# Nanobody replacements against a Marinobacterium anti-anti-sigma factor

The surface that the nanobody covers on this Marinobacterium anti-anti-sigma factor is formed by several helices and their adjoining loops. It mixes leucines and other nonpolar side chains with glutamines and basic residues.

Target sequence: MGLEIKQDNTTAFVGVQDEMTIYTVALHWDQLSPLLAQVKAMELDLSAVTEIDSAGVQLLLALKQESTRLHNRFELCRPNDGVVELLQLLRLEQALPVAAGVSGQEAVCNG

Starting nanobody: DVQLVESGGGLVQPGGSLRLSCAASESISSIILLAWYRQGPGEQRELVAVINSEGSTIYADSVKGRFTISRDNAKNMVYLLMSNLRPEDTAVYYCNRDRFSPWGQGTQVTVSS

Modelled complex:
């Protein structure tokens, strides 16, 4: 329902298809945190996120911190306008770097 | 893992003030976002205030102008200063770095006339 997950031996490709809010992030963590132990990289596509609040941002930070602990690559891809606005309001662009200025129509994970 | 323990709740009259404290078991200097949540009787838990490592804050509309979140990384403490309290602020208040870890016991705030 909320996450679209594809993976190979090295990388998990995750698309968030629902809200990232206080009501959903515990389920997302339960699904995603075991994947971090199985792969060397996670690429999280945020283009289809329907709503995000500060709990959603805490999830992103937790995934990044756990990826760093495991020495895994973690990338945020294609954040939509709602995600970008919230990261800017919280002044987290440096802590959670994403491709510049993208709103659905511009490439994000092509680095 | 960092454990966060809430304290400072109590019974106050409407219009009163109260400061909640959240003590961390380890350094919080590396924790980017820290937050206060609350859950009123029969309600779902809601976000109250968030503070980042640089001191930037966001508040729920219902508490804006009345509540102040702060953090003291040297003391490993997060605070919520609540002023002009209203009966609808009655809730168990929780401090957390994320929504998906086990919650602590919280601290009860009761605002009654």
């Amino acid at each position: 329902m909320g996450l679209e997950i594809k993976q190979d031996n090295t990388t998990a490709f995750v698309g968030v298809q629902d809200e990232m809010t206080i009501y959903t992030v515990a389920l997302h963590w339960d699904q995603l945190s075991p994947l971090l132990a199985q792969v060397k990289a996670m690429e999280l596509d945020l283009s289809a996120v329907t709503e995000i609040d500060s709990a959603g941002v805490q999830l992103l930070l937790a995934l990044k911190q756990e990826s760093t602990r495991l020495h895994n690559r973690f990338e945020l891809c294609r954040p939509n306008d709602g995600v970008v606005e919230l990261l800017q309001l919280l002044r987290l662009e440096q802590a959670l770097p994403v491709a510049a200025g993208v709103s659905g129509q511009e490439a994000v994970c092509n680095g | 893992d960092v454990q966060l323990v809430e304290s400072g709740g109590g019974l106050v009259q409407p219009g009163g003030s109260l400061r909640l404290s959240c003590a961390a078991s380890e350094s919080i200097s590396s924790i980017i976002l820290l937050a206060w949540y609350r859950q009123g009787p029969g309600e779902q838990r809601e976000l109250v205030a968030v503070i980042n490592s640089e001191g930037s804050t966001i508040y729920a509309d219902s508490v804006k102008g009345r509540f102040t979140i702060s953090r003291d990384n040297a003391k490993n403490m997060v605070y919520l200063l609540m002023s002009n309290l209203r009966p609808e602020d009655t809730a168990v208040y929780y401090c957390n770095r994320d929504r998906f870890s086990p919650w602590g016991q919280g601290t009860q705030v009761t605002v009654s006339s």

Numbering runs sequentially along each chain and follows no antibody scheme. All structures and changes in binding described here come from computation, and none from experiment. Each round modifies the parent, meaning the best design so far.

## Round 1

Due to I to L at position 32 and L to I at 33 (both CDR1), with V to R at 50 (CDR2), the predicted interaction is undermined. Neither the starting design nor the variant docks reliably, so contacts offer no explanation. The parent stays.

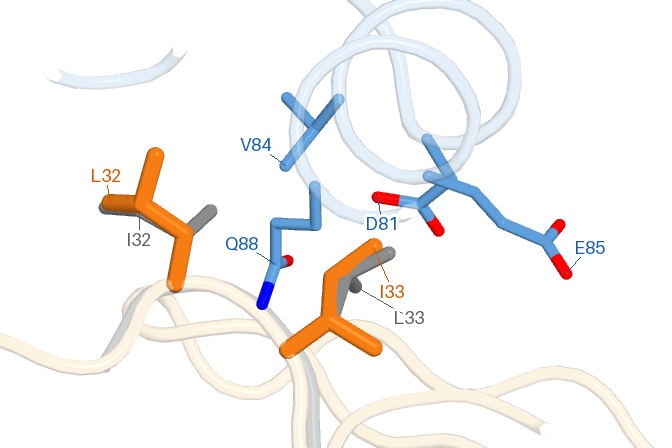
I32L and L33I near target V84, E85 and Q88, with the old binder laid onto the new pose (old side chains gray, new orange, target blue). Each close-up shows one of several predicted models, with close polar atoms joined by dashes; the discussion ignores those that don't recur across predictions.

## Round 2

The predicted outcome for L to E at position 33 in CDR1, compared with the parent, is a loss. Placement remains uncertain, so a penalty for putting charge at a nonpolar position is only a conjecture. L33 is kept.

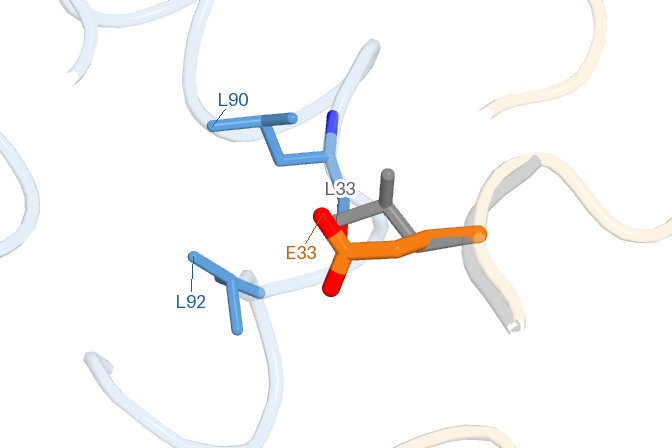
L33E near target L90 and L92, with the old binder laid onto the new pose.

## Round 3

It seems that I to D at position 58 in CDR2 is favorable to predicted binding. The nanobody now adopts a credible pose, with its D58 resting against target L89. Aspartate is no obvious partner for leucine, so this contact does not explain the gain. The variant becomes the parent.

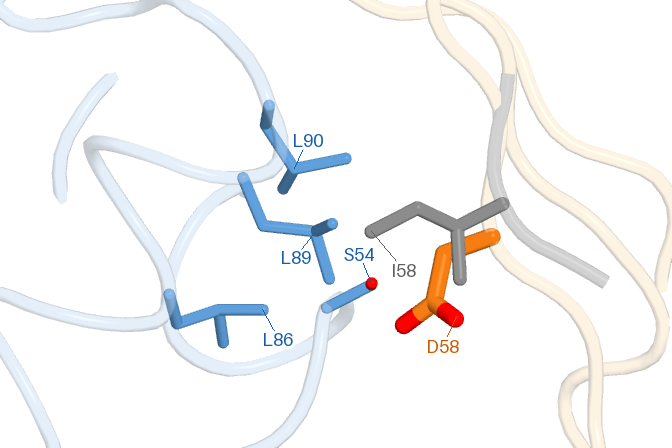
I58D with target S54, L86, L89 and L90.

## Round 4

Next to the parent, the variant with D to G at position 98 and F to V at 100, both in CDR3, is predicted to bind worse. Binder D98 only grazes target Q58, whereas F100 covers a nonpolar patch of target V25, A26, W29, L59 and A62. The variant has no dependable pose. Valine may be too small for the patch, or glycine may loosen the loop. Both are dropped.

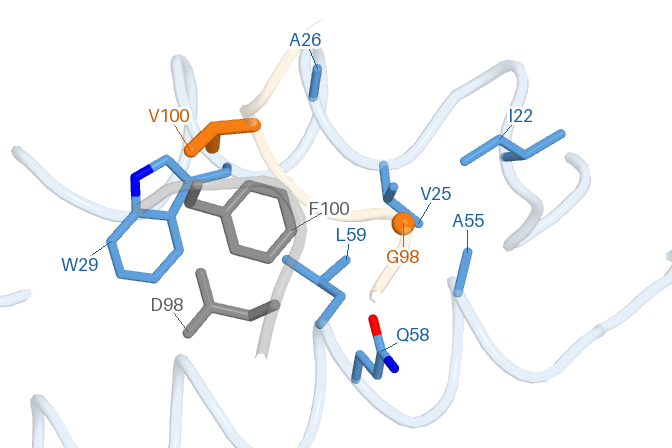
F100V and D98G with target V25, W29, Q58 and L59.

## Round 5

The predicted effect of R to W at position 97 in CDR3 is a reduction in binding. The backbone of R97 hydrogen-bonds to target Q58, while the variant cannot be placed with confidence. That bond needs no particular side chain, so the ring may instead disturb how the loop sits. R97 stays.

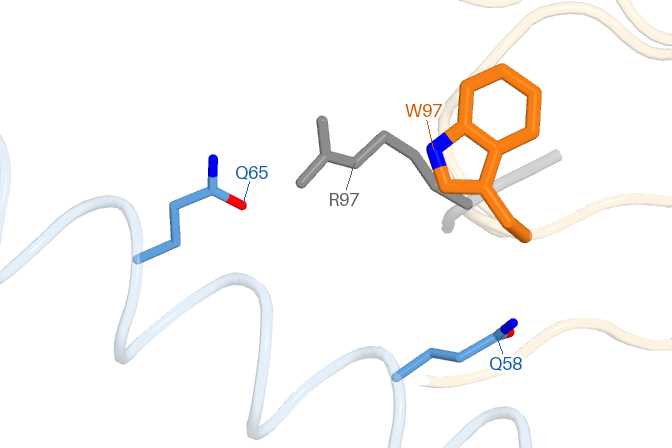
R97W with target Q58 and Q65.

## Round 6

For I to E at position 32 in CDR1, predicted binding is steady. Glutamate keeps the isoleucine's contact with target L61 and also reaches A95. The position appears to tolerate charge, perhaps because it is partly exposed. The parent is unchanged.

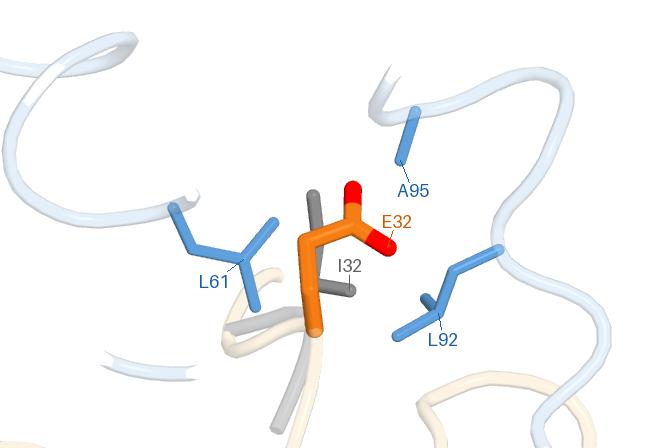
I32E with target L61, L92 and A95.

## Round 7

With S to A at position 56 (CDR2), N to R at 96 and F to Y at 100 (both CDR3), the modelled interaction is essentially undisturbed. Position 56 still lies against target R91, and 96 still skims Q58. Tyrosine retains target A26 and W29 but gives up V25, L59 and A62. An aromatic ring may suffice here, although compensation among the replacements is possible. None is adopted.

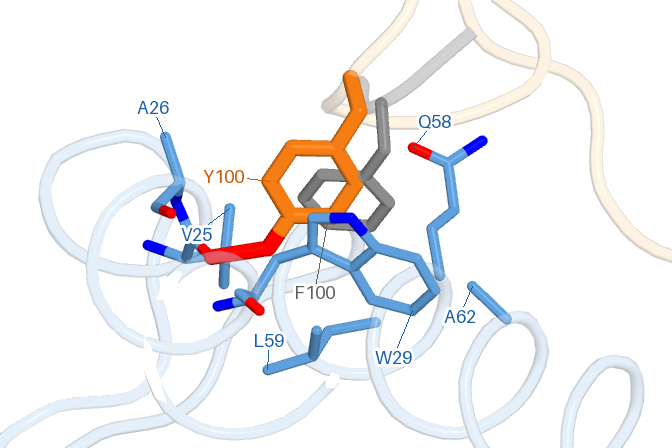
F100Y with target V25, A26, W29 and L59.

## Round 8

The computed outcome for V to A at position 50 and D to E at 58, both in CDR2, is a loss. In the parent, V50 meets target S54 and D58 meets target L89; the variant's pose is unreliable. Since the charge is conserved, side-chain size may matter at either position. Neither replacement is retained.

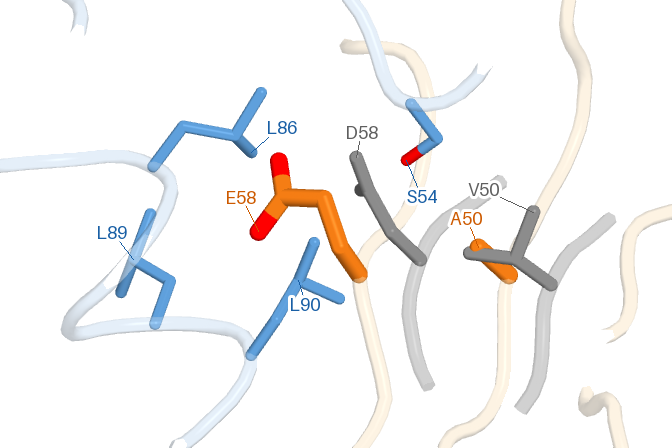
D58E and V50A with target S54, L89 and L90.

## Round 9

It seems that L to I at position 33 (CDR1), S to T at 56 (CDR2) and D to N at 98 (CDR3) are together strongly unfavorable to predicted binding. The parent's L33 nestles against target V57, Q58 and L61, with S56 on R91 and D98 brushing Q58. No convincing pose survives. Altered branching or lost charge could be responsible, and all three are discarded.

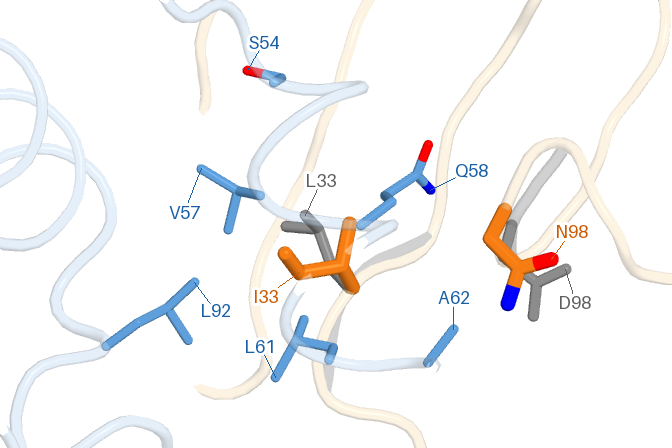
L33I and D98N near target V57, Q58 and L61, with the variant laid onto the earlier design's pose.

## Round 10

Next to the parent, the variant with V to T at position 50 and S to G at 56 (both CDR2), plus F to I at 100 (CDR3), is predicted to bind far worse. The original residues touch target S54, R91 and the W29 patch, respectively, and the variant lacks a trustworthy pose. Removing the ring is a plausible but unisolated cause. The parent stands.

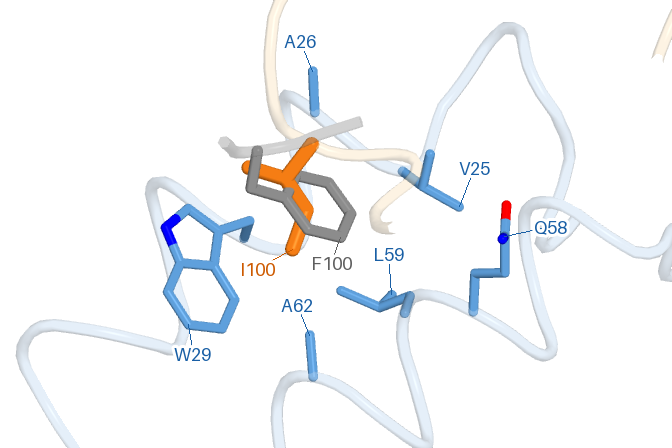
F100I with target V25, W29, L59 and A62.

## Round 11

The predicted effect of I to K at position 32 (CDR1), with N to S at 52 and S to G at 56 (both CDR2), is a large improvement. K32 keeps target L61 and adds A95. S52 preserves the hydrogen bond to the target L90 backbone and gains L92, while G56 only brushes L89, L90 and R91.

Binder L33 also reaches target L92, and binder E54 now lies against R91, hydrogen-bonding to it through its own backbone. Smaller CDR2 residues may let the loop settle closer, though no replacement can be credited individually. All three enter the parent.

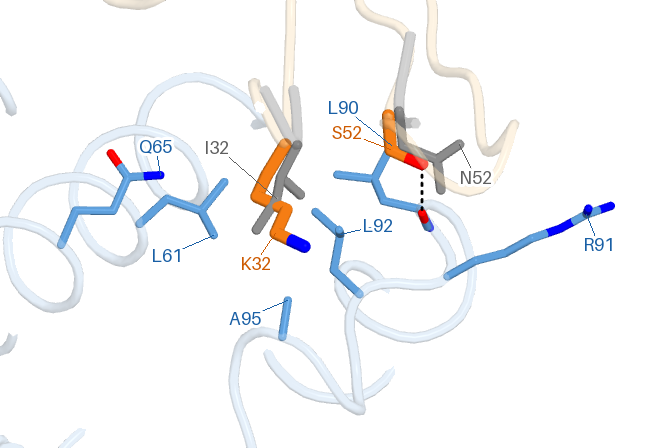
I32K and N52S with target L61, L90, L92 and A95.

## Round 12

For D to V at position 98 in CDR3, predicted binding is much lower. Aspartate sits against target Q58, whereas valine contacts A55. Binder R99 loses target I22, including a hydrogen bond to its backbone, and L33 loses L92. New contacts from binder R45 to Y23 and S52 to L90 do not compensate. These scattered shifts suggest that aspartate helps position CDR3, and it is kept.

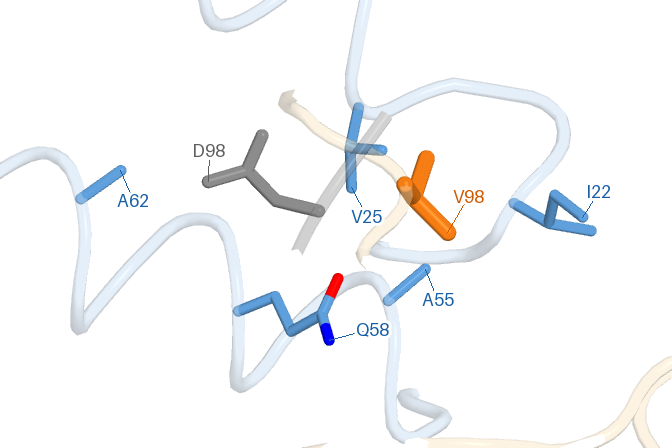
D98V with target I22, A55 and Q58.

## Round 13

Due to V to Y at position 50 (CDR2), with D to I at 98 and R to M at 99 (both CDR3), the predicted interaction is severely undermined. Y50 keeps target S54 and adds L90, but I98 hardly reaches Q58. M99 trades the arginine's hydrogen bond and packing at target I22 for contact with V25. Given round 12, losing D98 is a likely contributor. The variant is set aside.

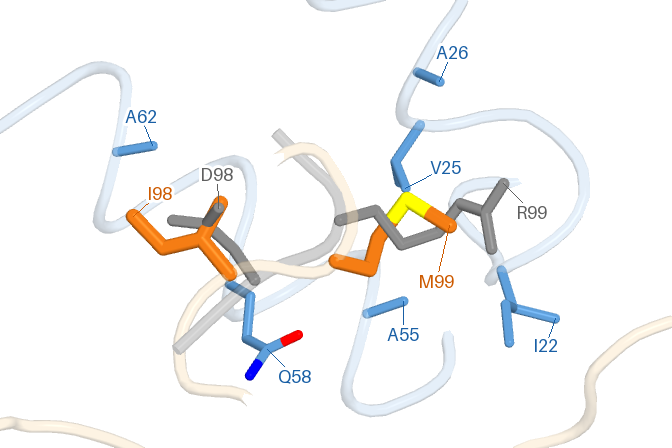
R99M and D98I with target I22, V25 and Q58.

## Round 14

The predicted outcome for K to W at position 32 (CDR1) and R to I at 99 (CDR3) is a gain. W32 retains target L61 and A95 and extends to K64. I99 leaves target I22 for V25 and A26, and binder Q44 picks up Y23. Added nonpolar packing at either position may explain the gain, and the hydrogen bond to I22 appears dispensable. Both are carried forward.

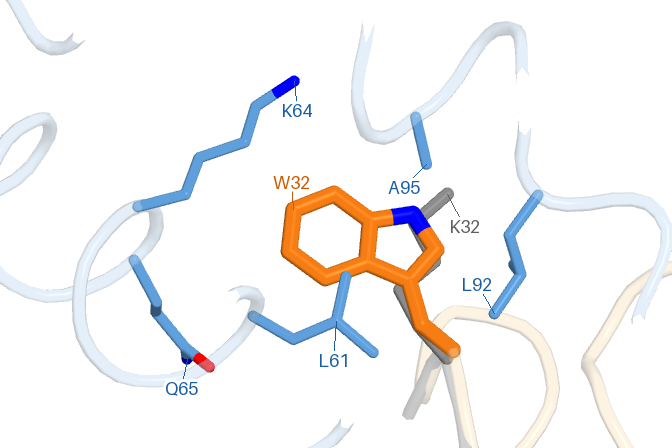
K32W with target L61, K64 and A95.

## Round 15

It seems that S to W at position 52 and G to D at 55 (both CDR2), with R to H at 97 (CDR3), are highly unfavorable to predicted binding. In the parent, S52 hydrogen-bonds to the target L90 backbone, G55 grazes R91, and R97 bonds to both Q58 and Q65. The variant's placement is uncertain. Tryptophan may crowd the target loop, and histidine may fall short of Q65. None is kept.

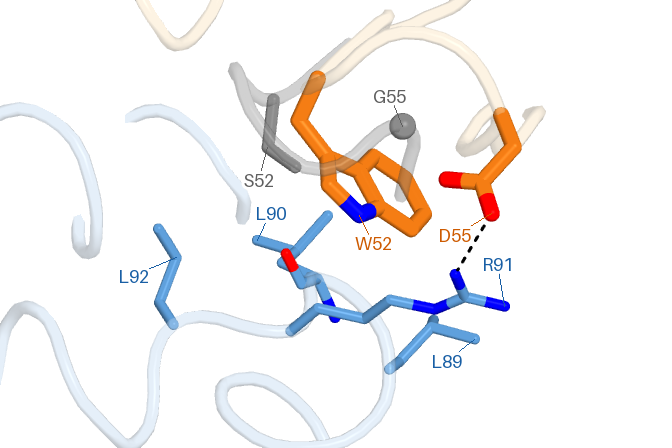
S52W and G55D with target L90, R91 and L92.

## Round 16

Next to the parent, the variant with G to A at position 55 in CDR2 is predicted to bind about equally well. Both residues make only glancing contact with target R91, so the methyl group seems to matter little. G55 remains.

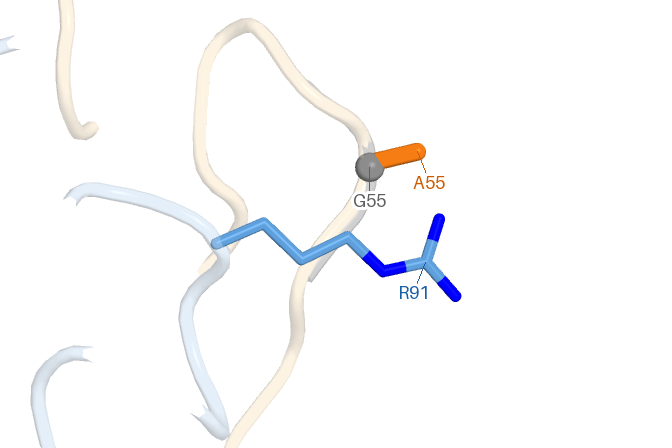
G55A with target R91.

## Round 17

The predicted effect of G to D at position 55 and D to T at 58 (both CDR2), with F to L at 100 (CDR3), is a large reduction. D55 still only skims target R91, and T58 adds L90 to L89. Leucine holds target W29 but loses V25, L59 and A62. Hydrogen bonds from binder Y37 to target Q58 and from R97 to Q65 disappear, as does L47's contact with target A55.

Tyrosine also shed those patch contacts without a net penalty in round 7, so the missing ring itself or the loss of D58 may matter more. The parent is retained.

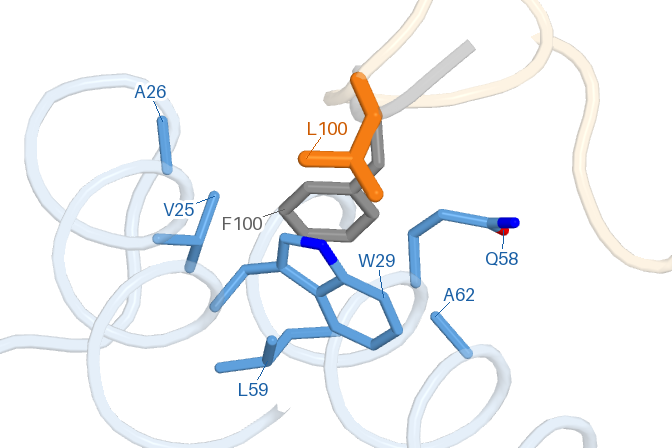
F100L with target V25, W29, L59 and A62.

## The resulting design

The best design comes from round 14 and carries W32, S52, G56, D58 and I99 as its changes from the start. It has a confidently modelled interface and is predicted to bind far better than the starting nanobody.

Final sequence: DVQLVESGGGLVQPGGSLRLSCAASESISSIWLLAWYRQGPGEQRELVAVISSEGGTDYADSVKGRFTISRDNAKNMVYLLMSNLRPEDTAVYYCNRDIFSPWGQGTQVTVSS

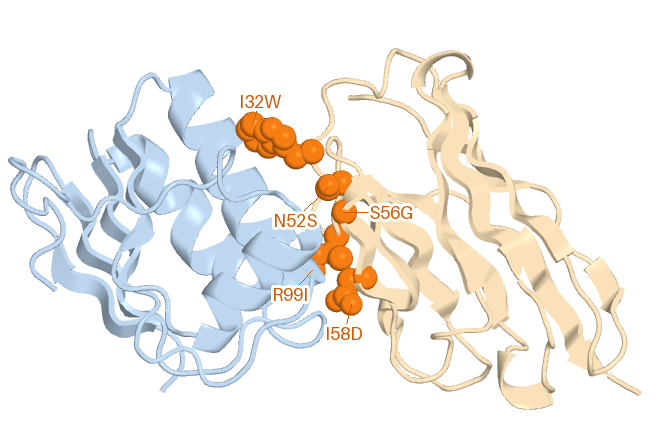
The final complex, with the target pale blue, the binder pale orange and side chains that differ from the start as orange spheres.

## What the predictions favor

The predictions favor nonpolar cover on two helical patches. Binder F100 and I99 lie over the patch around target V25 and W29, with an aromatic residue apparently preferred at 100. Binder L33 and W32 cover the one around target L61, where position 32 also tolerates charge.

Between these patches, target Q58 is met by hydrogen bonds from framework Y37 and the R97 backbone and by packing from D98, while R97 also bonds to Q65. In CDR2, the models favor small residues at 52 and 56 beside target L90 to L92, valine at 50 against target S54, and aspartate at 58 against L89.

The clearest replacements to avoid, each predicted to be harmful alone, are valine at 98, tryptophan at 97 and, on less certain structural grounds, glutamate at 33. Aliphatic residues at 100, bulk at 52 and departures from V50 or D58 also warrant caution, although they were tried only alongside other changes.